The target is an ATP-binding protein from Corynebacterium durum.

Target sequence: MIGENPIIVVDLKEKSMDIRIGFVDSGRELAITGVERVSGVSVSQQSEAVALIDGAMENDAAVVEFTDNKGRRYLVRSKQIAFVEVDNDTPRTVGFAG

Starting antibody Fv, with heavy (HC) and light (LC) chains each numbered sequentially: VH: EVQLVESGGGLVQPGGSLRLSCAASEFPIKFRNLSWVRQAPGKGLEWVSVIEFRDDTYYADSVKGRFTISRDNSKNTLYLQMNSLRAEDTGVYYCARNKGKRFAYWGQGTLVTVSS VL: DIQMTQSPSSLSASVGDRVTITCQASQDIGGYLNWYQQKPGKAPKLLIFDATRLQTGVPSRFSASGSGTDFTFTISSLQPEDIATYYCHQGDSLPTTFGQGTRLEIK

Predicted complex (target, then binder):
């Protein structure tokens, strides 16, 4: 009789950098899932994305461009951004009971 | 508060090299526009170089090919490598944090003297 | 390159006087014009940006106007602490350039 250890059910989704943009003078928001690039720069950590967006806005970039993991490109006018929210990474949990 | 502190200035002979440092505190330098601006003794201000938030670099014609702007994000420090120095490079060198194309924050400067 | 010409090169005025400094760009720079104050032995300090906008913490006696090629900087009532050299600076295009400066003294 071979015994088996219980298997912990885990969410196997990869980390996803999700970005939500609110616009001035509008109640509309843009939600972008799986962002991989901001203004041509690969971003792997949410802190990098935050710093890059802040730097672009501080320096009056006309457009901030977001590229998602499907290659879709979102061009957003910097002057129209009221806020940017960068969501937490979706954690990857992989484990076996021993 | 935002602080910028330059160092590495000194006396150097023509044709020599110096590396200036600008240590930043209270903000990370990654993805910022940062500049060097210099001032010859008794003279006005002259922009030298900028590193932009995506790491594109630009130089005044008078220093192009001789000076290199760079940053080390792990040390939160901006650099100016100055090669083939000339007497006309003498001056106080300021680092600055840009907001757009204006210089919103300045260090106190470091003196570079290029003299035989 | 855009040349920035300030007038006058130096200026002497009494406390309470209205002081005006002008700056002319060699080509149209829109509103991308900044003003800095530099006291002896100190780094420059941004006073006004985008031609007319007062930097946070700068006293309201400082103001500026202009667009295109002609710009004016004004101190409405000169104070003793305003002794400095003032620079205009264009942010329209690289190389970004400064005027030659205006040295302001109190009589």
């Amino acid at each position: 009789m071979i015994g088996e250890n219980p298997i912990i059910v885990v969410d196997l989704k990869e980390k996803s950098m999700d970005i939500r943009i609110g616009f001035v003078d509008s109640g509309r928001e843009l939600a972008i899932t799986g962002v991989e690039r901001v203004s041509g720069v690969s971003v792997s950590q949410q802190s990098e994305a935050v710093a890059l967006i802040d730097g672009a806005m501080e320096n009056d970039a006309a457009v901030v461009e977001f590229t998602d993991n499907k290659g879709r490109r979102y061009l957003v006018r910097s002057k129209q951004i009221a806020f940017v929210e960068v969501d937490n990474d979706t954690p990857r949990t992989v484990g076996f009971a021993g | 508060e935002v602080q910028l502190v330059e160092s590495g200035g000194g006396l150097v002979q023509p044709g020599g090299s110096l590396r200036l440092s600008c240590a930043a505190s209270e903000f990370p330098i990654k993805f910022r526009n940062l500049s060097w601006v210099r001032q010859a003794p008794g003279k006005g201000l002259e922009w030298v170089s900028v590193i932009e938030f995506r790491d594109d670099t630009y130089y005044a014609d008078s220093v192009k090919g001789r000076f290199t702007i760079s940053r080390d994000n792990s040390k939160n420090t901006l650099y100016l490598q100055m090669n083939s120095l000339r007497a006309e490079d003498t001056g106080v060198y300021y680092c600055a944090r840009n907001k757009g194309k204006r210089f919103a924050y300045w260090g106190q400067g470091t003196l570079v003297t290029v003299s035989s | 390159d855009i040349q920035m010409t300030q007038s006058p090169s130096s200026l002497s005025a009494s406390v309470g006087d209205r002081v005006t400094i002008t700056c002319q760009a060699s080509q149209d720079i829109g509103g991308y014009l900044n003003w800095y104050q530099q006291k002896p032995g100190k780094a420059p300090k941004l006073l006004i940006f985008d031609a007319t906008r007062l930097q946070t913490g700068v006293p309201s006696r400082f103001s500026a106007s202009g667009s295109g090629t002609d710009f004016t900087f004004t101190i409405s009532s000169l104070q003793p602490e305003d002794i400095a050299t003032y620079y205009c600076h264009q942010g329209d295009s690289l190389p970004t350039t400064f005027g030659q400066g205006t040295r302001l003294e109190i009589k």

All structures and binding outcomes here are computed, not measured.

Suppose someone swaps HC Phe31 to Tyr and HC Gly100 to Lys. Would that be an upgrade for binding? No, a predicted downgrade from the starting design. Phe31, in CDR-H1, rests against target Val41, Glu48, Ala51 and Leu52. Gly100, in CDR-H3, hydrogen-bonds through its backbone to target Glu58 and Asn59, a close approach that a long side chain might disturb. The variant cannot be placed reliably, so the start remains the working design.

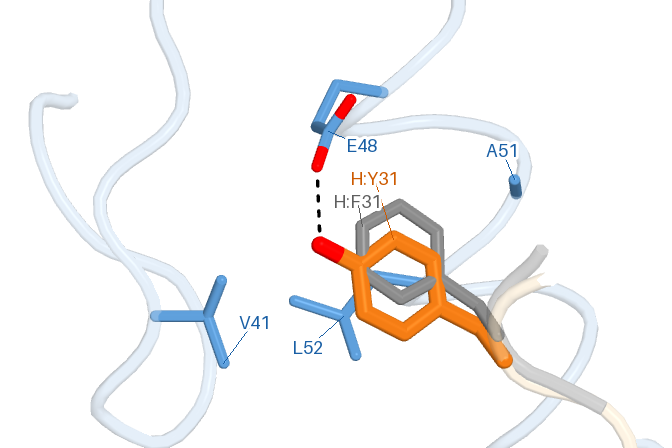
HC Phe31 to Tyr beside target Val41, Glu48, Ala51 and Leu52, with the old side chain gray, the new one orange and target residues blue. Dashes in these pictures mark polar contacts in a single prediction; the discussion ignores those that don't recur across predictions.

Does the variant with HC Lys30 to Arg and HC Arg97 to Phe improve binding? No, a large predicted regression. Lys30 in CDR-H1 forms a salt bridge with target Glu48, and Arg97 in CDR-H3 forms one with target Glu58. The first replacement keeps its charge while the second loses it, making Phe97 the likelier culprit, though no dependable pose shows this.

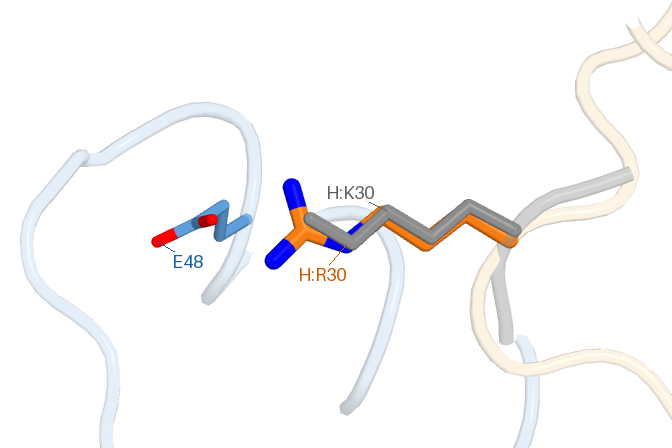
HC Lys30 to Arg near target Glu48, overlaid on the earlier pose.

Is a variant with HC Arg32 to His and HC Arg54 to Gly likely to gain or lose affinity? Likely to lose a great deal. Arg32 in CDR-H1 bridges to target Asp54 and Glu58. Arg54 in CDR-H2 lies along target loop residues Ser39 and Val41 and hydrogen-bonds to the Ser39 backbone. The new pose is uncertain, but histidine is shorter and mostly uncharged, and glycine has no side chain to offer.

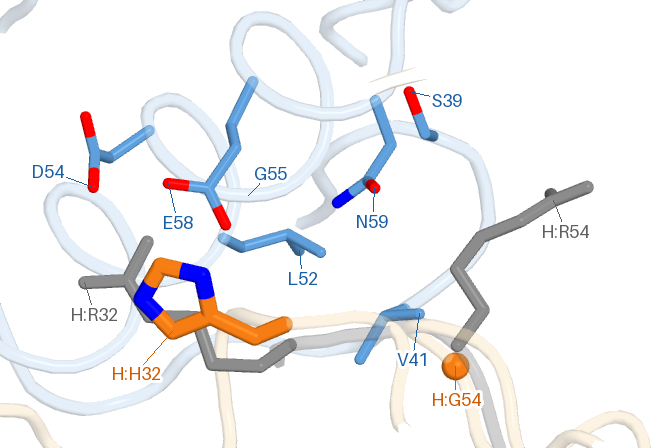
HC Arg32 to His and Arg54 to Gly near target Ser39, Val41, Asp54 and Glu58, overlaid on the earlier pose.

Would swapping in HC Arg32 to Phe and HC Gly100 to Lys be an upgrade? No, a large predicted downgrade, with no trustworthy placement. Phenylalanine cannot pair with target Asp54 and Glu58 as arginine does. Any positive charge added at HC position 100 apparently fails to compensate, and lysine may itself upset the backbone bonds there.

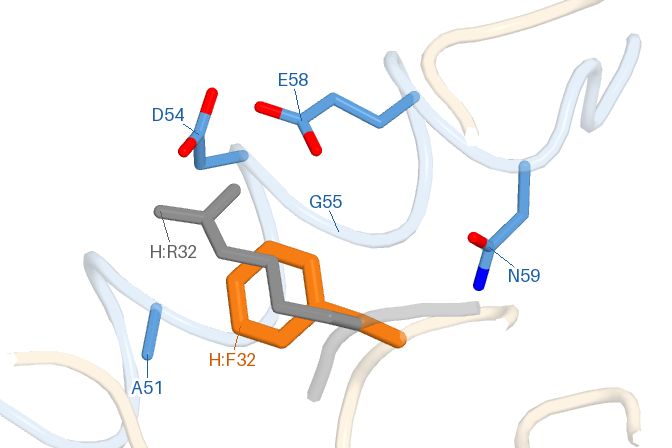
HC Arg32 to Phe near target Asp54 and Glu58.

Does combining HC Phe31 to Tyr with HC Lys99 to Val represent an improvement? No, a modelled regression. Lys99 in CDR-H3 leans against target Glu58, and valine gives up both its reach and its positive charge near that acid. Without a firm pose, this cost cannot be separated from the effect of adding a hydroxyl to the HC 31 ring.

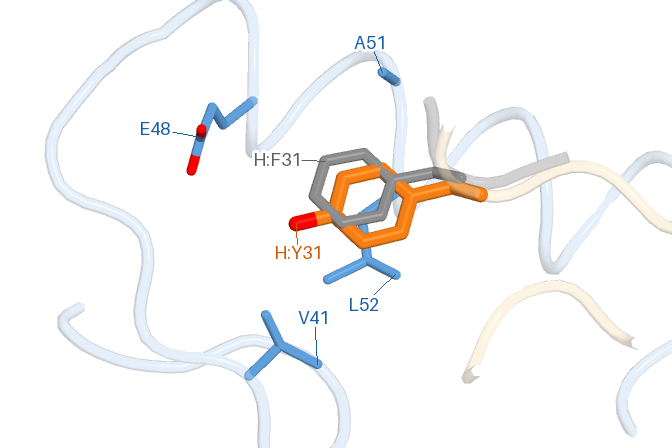
HC Phe31 to Tyr beside target Val41, Glu48, Ala51 and Leu52.

Is affinity likely to rise or fall with HC Asn33 to Asp and HC Lys101 to Arg? Likely to fall sharply. Asn33 in CDR-H1 sits against target Asn59, while Lys101 in CDR-H3 has no lasting contact. The variant's position is unresolved, but aspartate would bring negative charge close to target Glu58, which may be unwelcome.

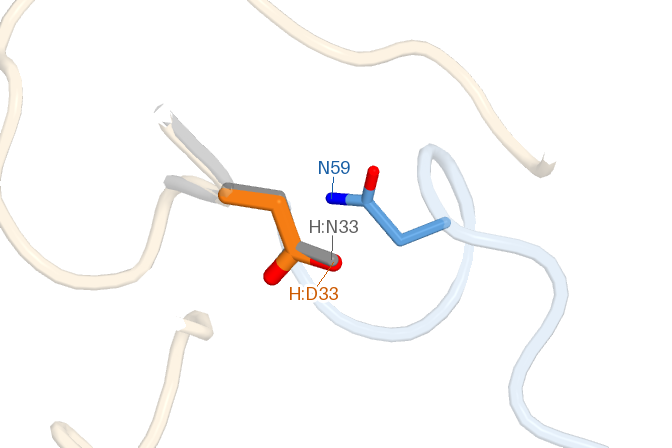
HC Asn33 to Asp near target Asn59, overlaid on the earlier pose.

Suppose the replacements are HC Phe31 to Tyr and HC Asn33 to Thr. Would that be an upgrade? Yes, a large predicted upgrade, and this becomes the working design. Tyr31 keeps the ring against target Val41, Ala51 and Leu52 and adds a hydrogen bond to Glu48. Thr33 stays against target Asn59 and now hydrogen-bonds to it, a job that suits a compact hydroxyl side chain. HC Phe53 gains contact with target Asn59 and Ala61, while HC Gly100 loses its bond to Asn59. Neither replacement can claim sole credit, but Tyr31 is evidently acceptable here, which casts suspicion on its earlier partners.

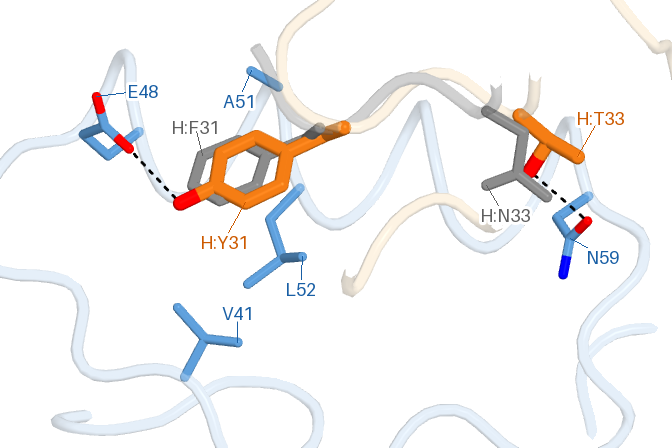
HC Phe31 to Tyr and Asn33 to Thr beside target Val41, Glu48, Ala51, Leu52 and Asn59.

Does the variant with HC Arg97 to Tyr and HC Asn98 to Leu improve on that design? No, a steep predicted regression. Arg97 pairs with target Glu58, which its CDR-H3 neighbour Asn98 only grazes. No reliable complex emerges, and the likeliest reason is that neither a neutral ring nor leucine can supply the salt bridge.

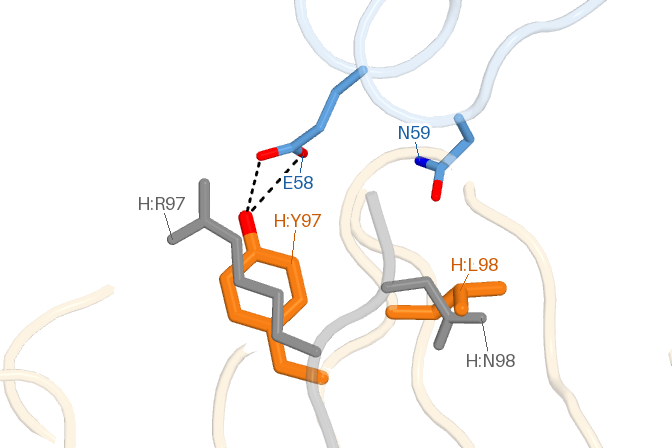
HC Arg97 to Tyr and Asn98 to Leu near target Glu58 and Asn59.

Are HC Arg32 to Thr and HC Glu52 to Tyr likely to gain or lose affinity together? Likely to lose heavily. Glu52 in CDR-H2 merely brushes target Asn59, so it has little direct contact to give up. Arg32 holds target Asp54 and Glu58, and short, neutral threonine probably cannot, although the pose is too uncertain to check.

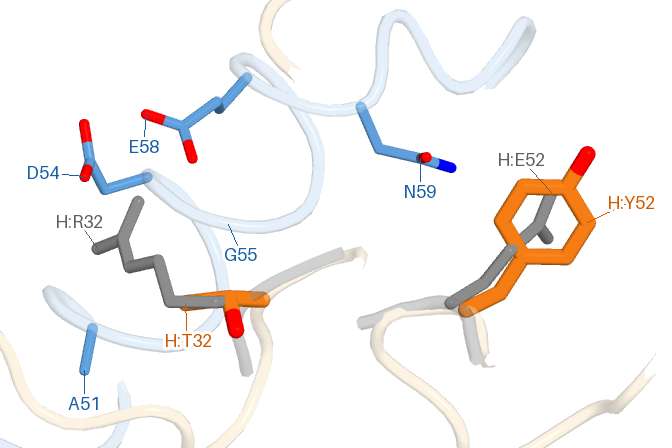
HC Arg32 to Thr and Glu52 to Tyr near target Asp54, Glu58 and Asn59, overlaid on the earlier pose.

What if someone pairs HC Glu52 to Tyr with HC Arg54 to Asp: is that an upgrade? No, a computed downgrade. Tyr52 settles against target Asn59 more fully than glutamate does. However, HC Asp54 loses the hydrogen bond to the target Ser39 backbone and hardly reaches Ser39 or Val41, and HC Tyr31 loses its bond to target Glu48. Aspartate is short and normally cannot donate a hydrogen bond, so these losses plausibly outweigh the new ring contact.

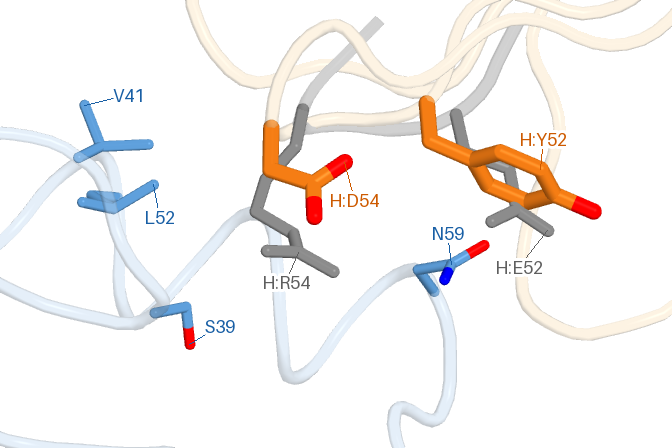
HC Arg54 to Asp and Glu52 to Tyr beside target Ser39, Val41, Leu52 and Asn59.

Do HC Arg32 to His and HC Phe53 to Thr make for improved binding? No, a major predicted regression, without a credible pose. Phe53 in CDR-H2 covers target Leu52, Gly55, Ala56, Asn59 and Ala61, a patch whose small residues let a flat ring lie close. Threonine would cover much less, and histidine again puts the salt bridges to target Asp54 and Glu58 at risk.

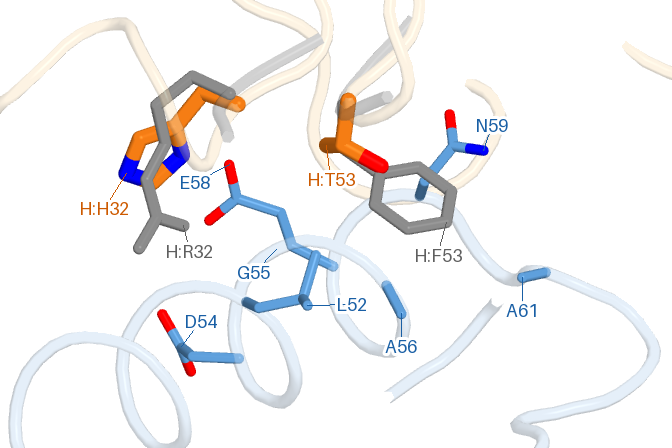
HC Phe53 to Thr and Arg32 to His near target Leu52, Asp54, Ala56 and Glu58, overlaid on the earlier pose.

Should HC Phe53 to Val with HC Arg97 to Thr gain or lose affinity? A large loss is expected. Valine is hydrophobic but probably too small to span target Leu52 through Ala61, and threonine removes the charge facing target Glu58. The variant has no settled placement, and either replacement could be responsible.

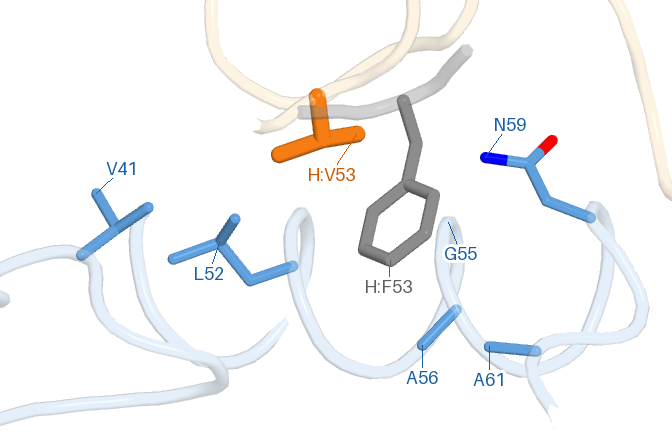
HC Phe53 to Val near target Leu52, Gly55, Ala56, Asn59 and Ala61.

Suppose HC Glu52 to Asp comes with HC Arg54 to Asn. Would binding get an upgrade? No, the prediction is a downgrade. Asp52 skims target Asn59 just as glutamate does. Asn54 preserves the hydrogen bond to the target Ser39 backbone but loses arginine's close fit along Ser39 and Val41. HC Phe53 picks up contact with target Ser39, while HC Lys30 and Tyr31 lose their salt bridge and hydrogen bond to target Glu48. Keeping the loop hydrogen bond appears insufficient, perhaps because arginine's length matters too.

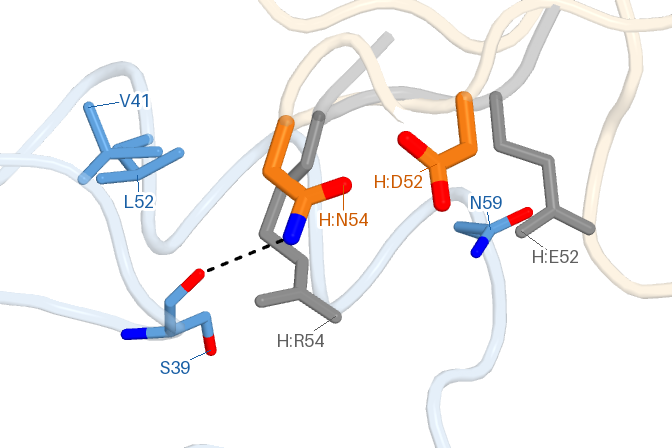
HC Arg54 to Asn and Glu52 to Asp beside target Ser39, Val41, Leu52 and Asn59.

Does the variant with HC Lys30 to Glu and HC Phe53 to Tyr represent an improvement? Yes, a predicted improvement, and it becomes the working design. Glu30 gives up the salt bridge to target Glu48 and finds no stable partner. Tyr53 covers the same target residues as phenylalanine, and HC Arg32 gains a hydrogen bond to the target Ala51 backbone. That bond may help, but the contacts do not fully explain the gain or assign it to either replacement. The Glu48 salt bridge seems dispensable.

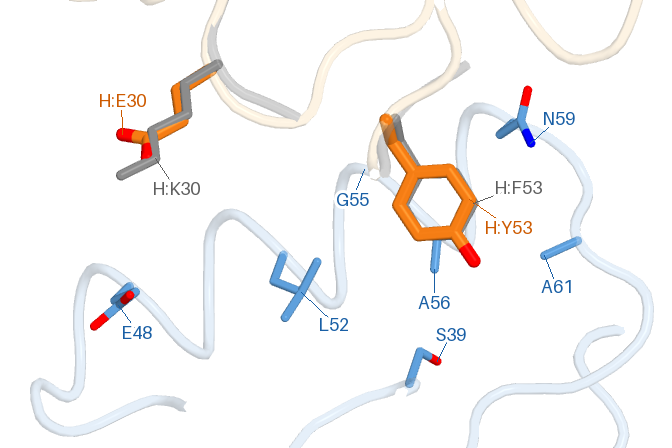
HC Phe53 to Tyr and Lys30 to Glu near target Glu48, Leu52, Gly55, Ala56, Asn59 and Ala61.

Is affinity likely to be gained or lost with HC Thr33 to Arg and LC Tyr32 to Gln? Likely lost, by a wide margin. HC Thr33 fits against target Asn59 and hydrogen-bonds to it, whereas LC Tyr32, in CDR-L1, has only a glancing contact with target Lys79. The new arrangement is unclear, but arginine may be too bulky for threonine's spot, even with acidic target residues nearby.

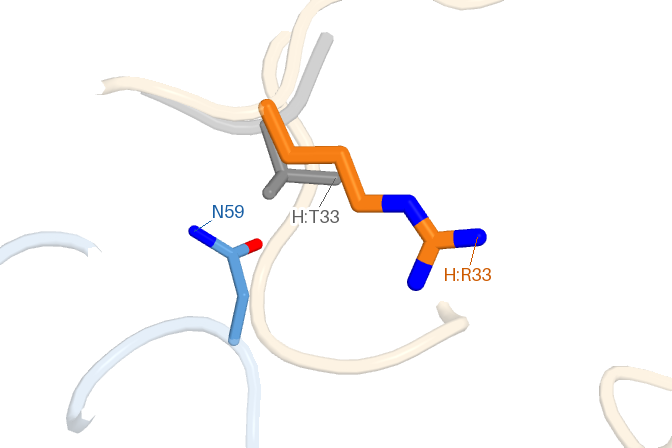
HC Thr33 to Arg near target Asn59.

Would swapping HC Tyr53 to Phe and HC Arg54 to Asp be an upgrade? No, a modelled downgrade. Phe53 retains the ring's contacts and adds one with target Ser39. HC Asp54 again forfeits the bond to the target Ser39 backbone and is left at the fringe of Ser39 and Val41. That repeated loss points to the aspartate, though the missing tyrosine hydroxyl could contribute.

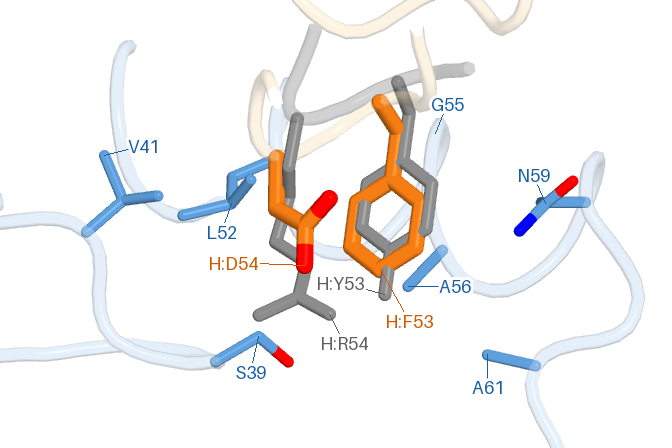
HC Tyr53 to Phe and Arg54 to Asp beside target Ser39, Val41, Leu52, Ala56 and Asn59.

Does the variant with HC Glu52 to Phe and HC Arg97 to Gln improve binding? No, a large computed regression, and it cannot be positioned with any certainty. Glu52 has only a faint contact with target Asn59, while Arg97 forms the salt bridge to target Glu58. Glutamine is polar and fairly long but uncharged, which suggests that polarity alone is not enough there.

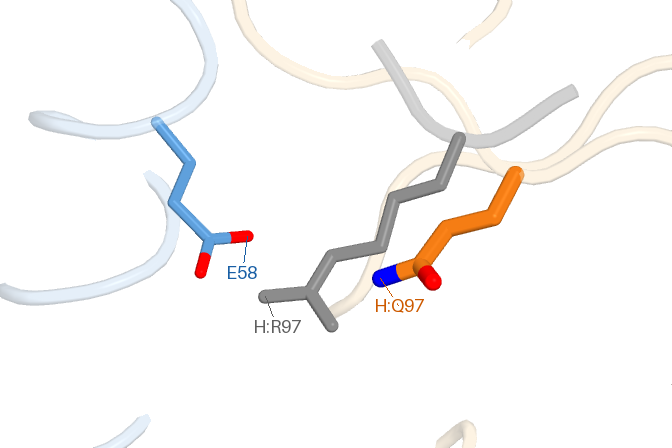
HC Arg97 to Gln near target Glu58.

The best design overall carries HC Lys30 to Glu, Phe31 to Tyr, Asn33 to Thr and Phe53 to Tyr. It is predicted to bind far better than the start, with a confidently modelled interface.

Final sequence: VH: EVQLVESGGGLVQPGGSLRLSCAASEFPIEYRTLSWVRQAPGKGLEWVSVIEYRDDTYYADSVKGRFTISRDNSKNTLYLQMNSLRAEDTGVYYCARNKGKRFAYWGQGTLVTVSS VL: DIQMTQSPSSLSASVGDRVTITCQASQDIGGYLNWYQQKPGKAPKLLIFDATRLQTGVPSRFSASGSGTDFTFTISSLQPEDIATYYCHQGDSLPTTFGQGTRLEIK

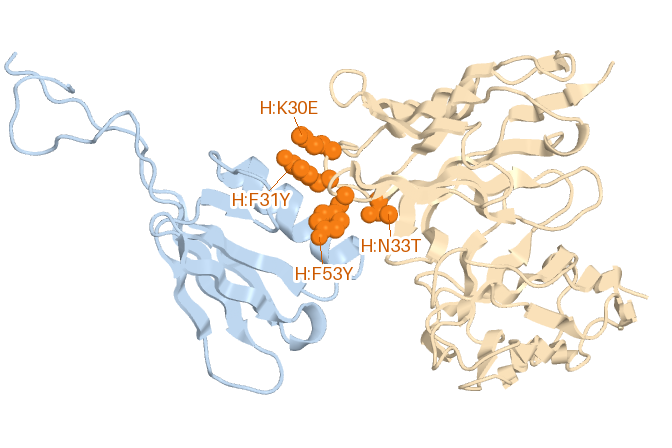
The whole final complex, with the target pale blue, the binder pale orange and side chains that differ from the start as orange spheres.

What does this target want from a binder? The predictions favor positive charge facing its helical acids, with HC Arg32 pairing with target Asp54 and Glu58, and HC Arg97 with Glu58. Every variant that replaces either arginine is predicted to fare far worse, though always with a second replacement present. HC Lys99 and the backbone of HC Gly100 also meet target Glu58 and seem best left alone.

Beside these charges, the predictions favor aromatic rings, with HC Tyr31 on target Ala51 and Leu52, and HC Tyr53 across Leu52, Gly55, Ala56, Asn59 and Ala61. They also favor a small hydrogen-bonding residue, HC Thr33, at target Asn59, and a long donor, HC Arg54, along target Ser39 and Val41. Bonds to target Glu48 look optional, as the final interface does without them.

The replacements to avoid, on these predictions, are neutral residues at HC 32 or 97, charged ones at HC 33, small ones at HC 53 and short or acidic ones at HC 54.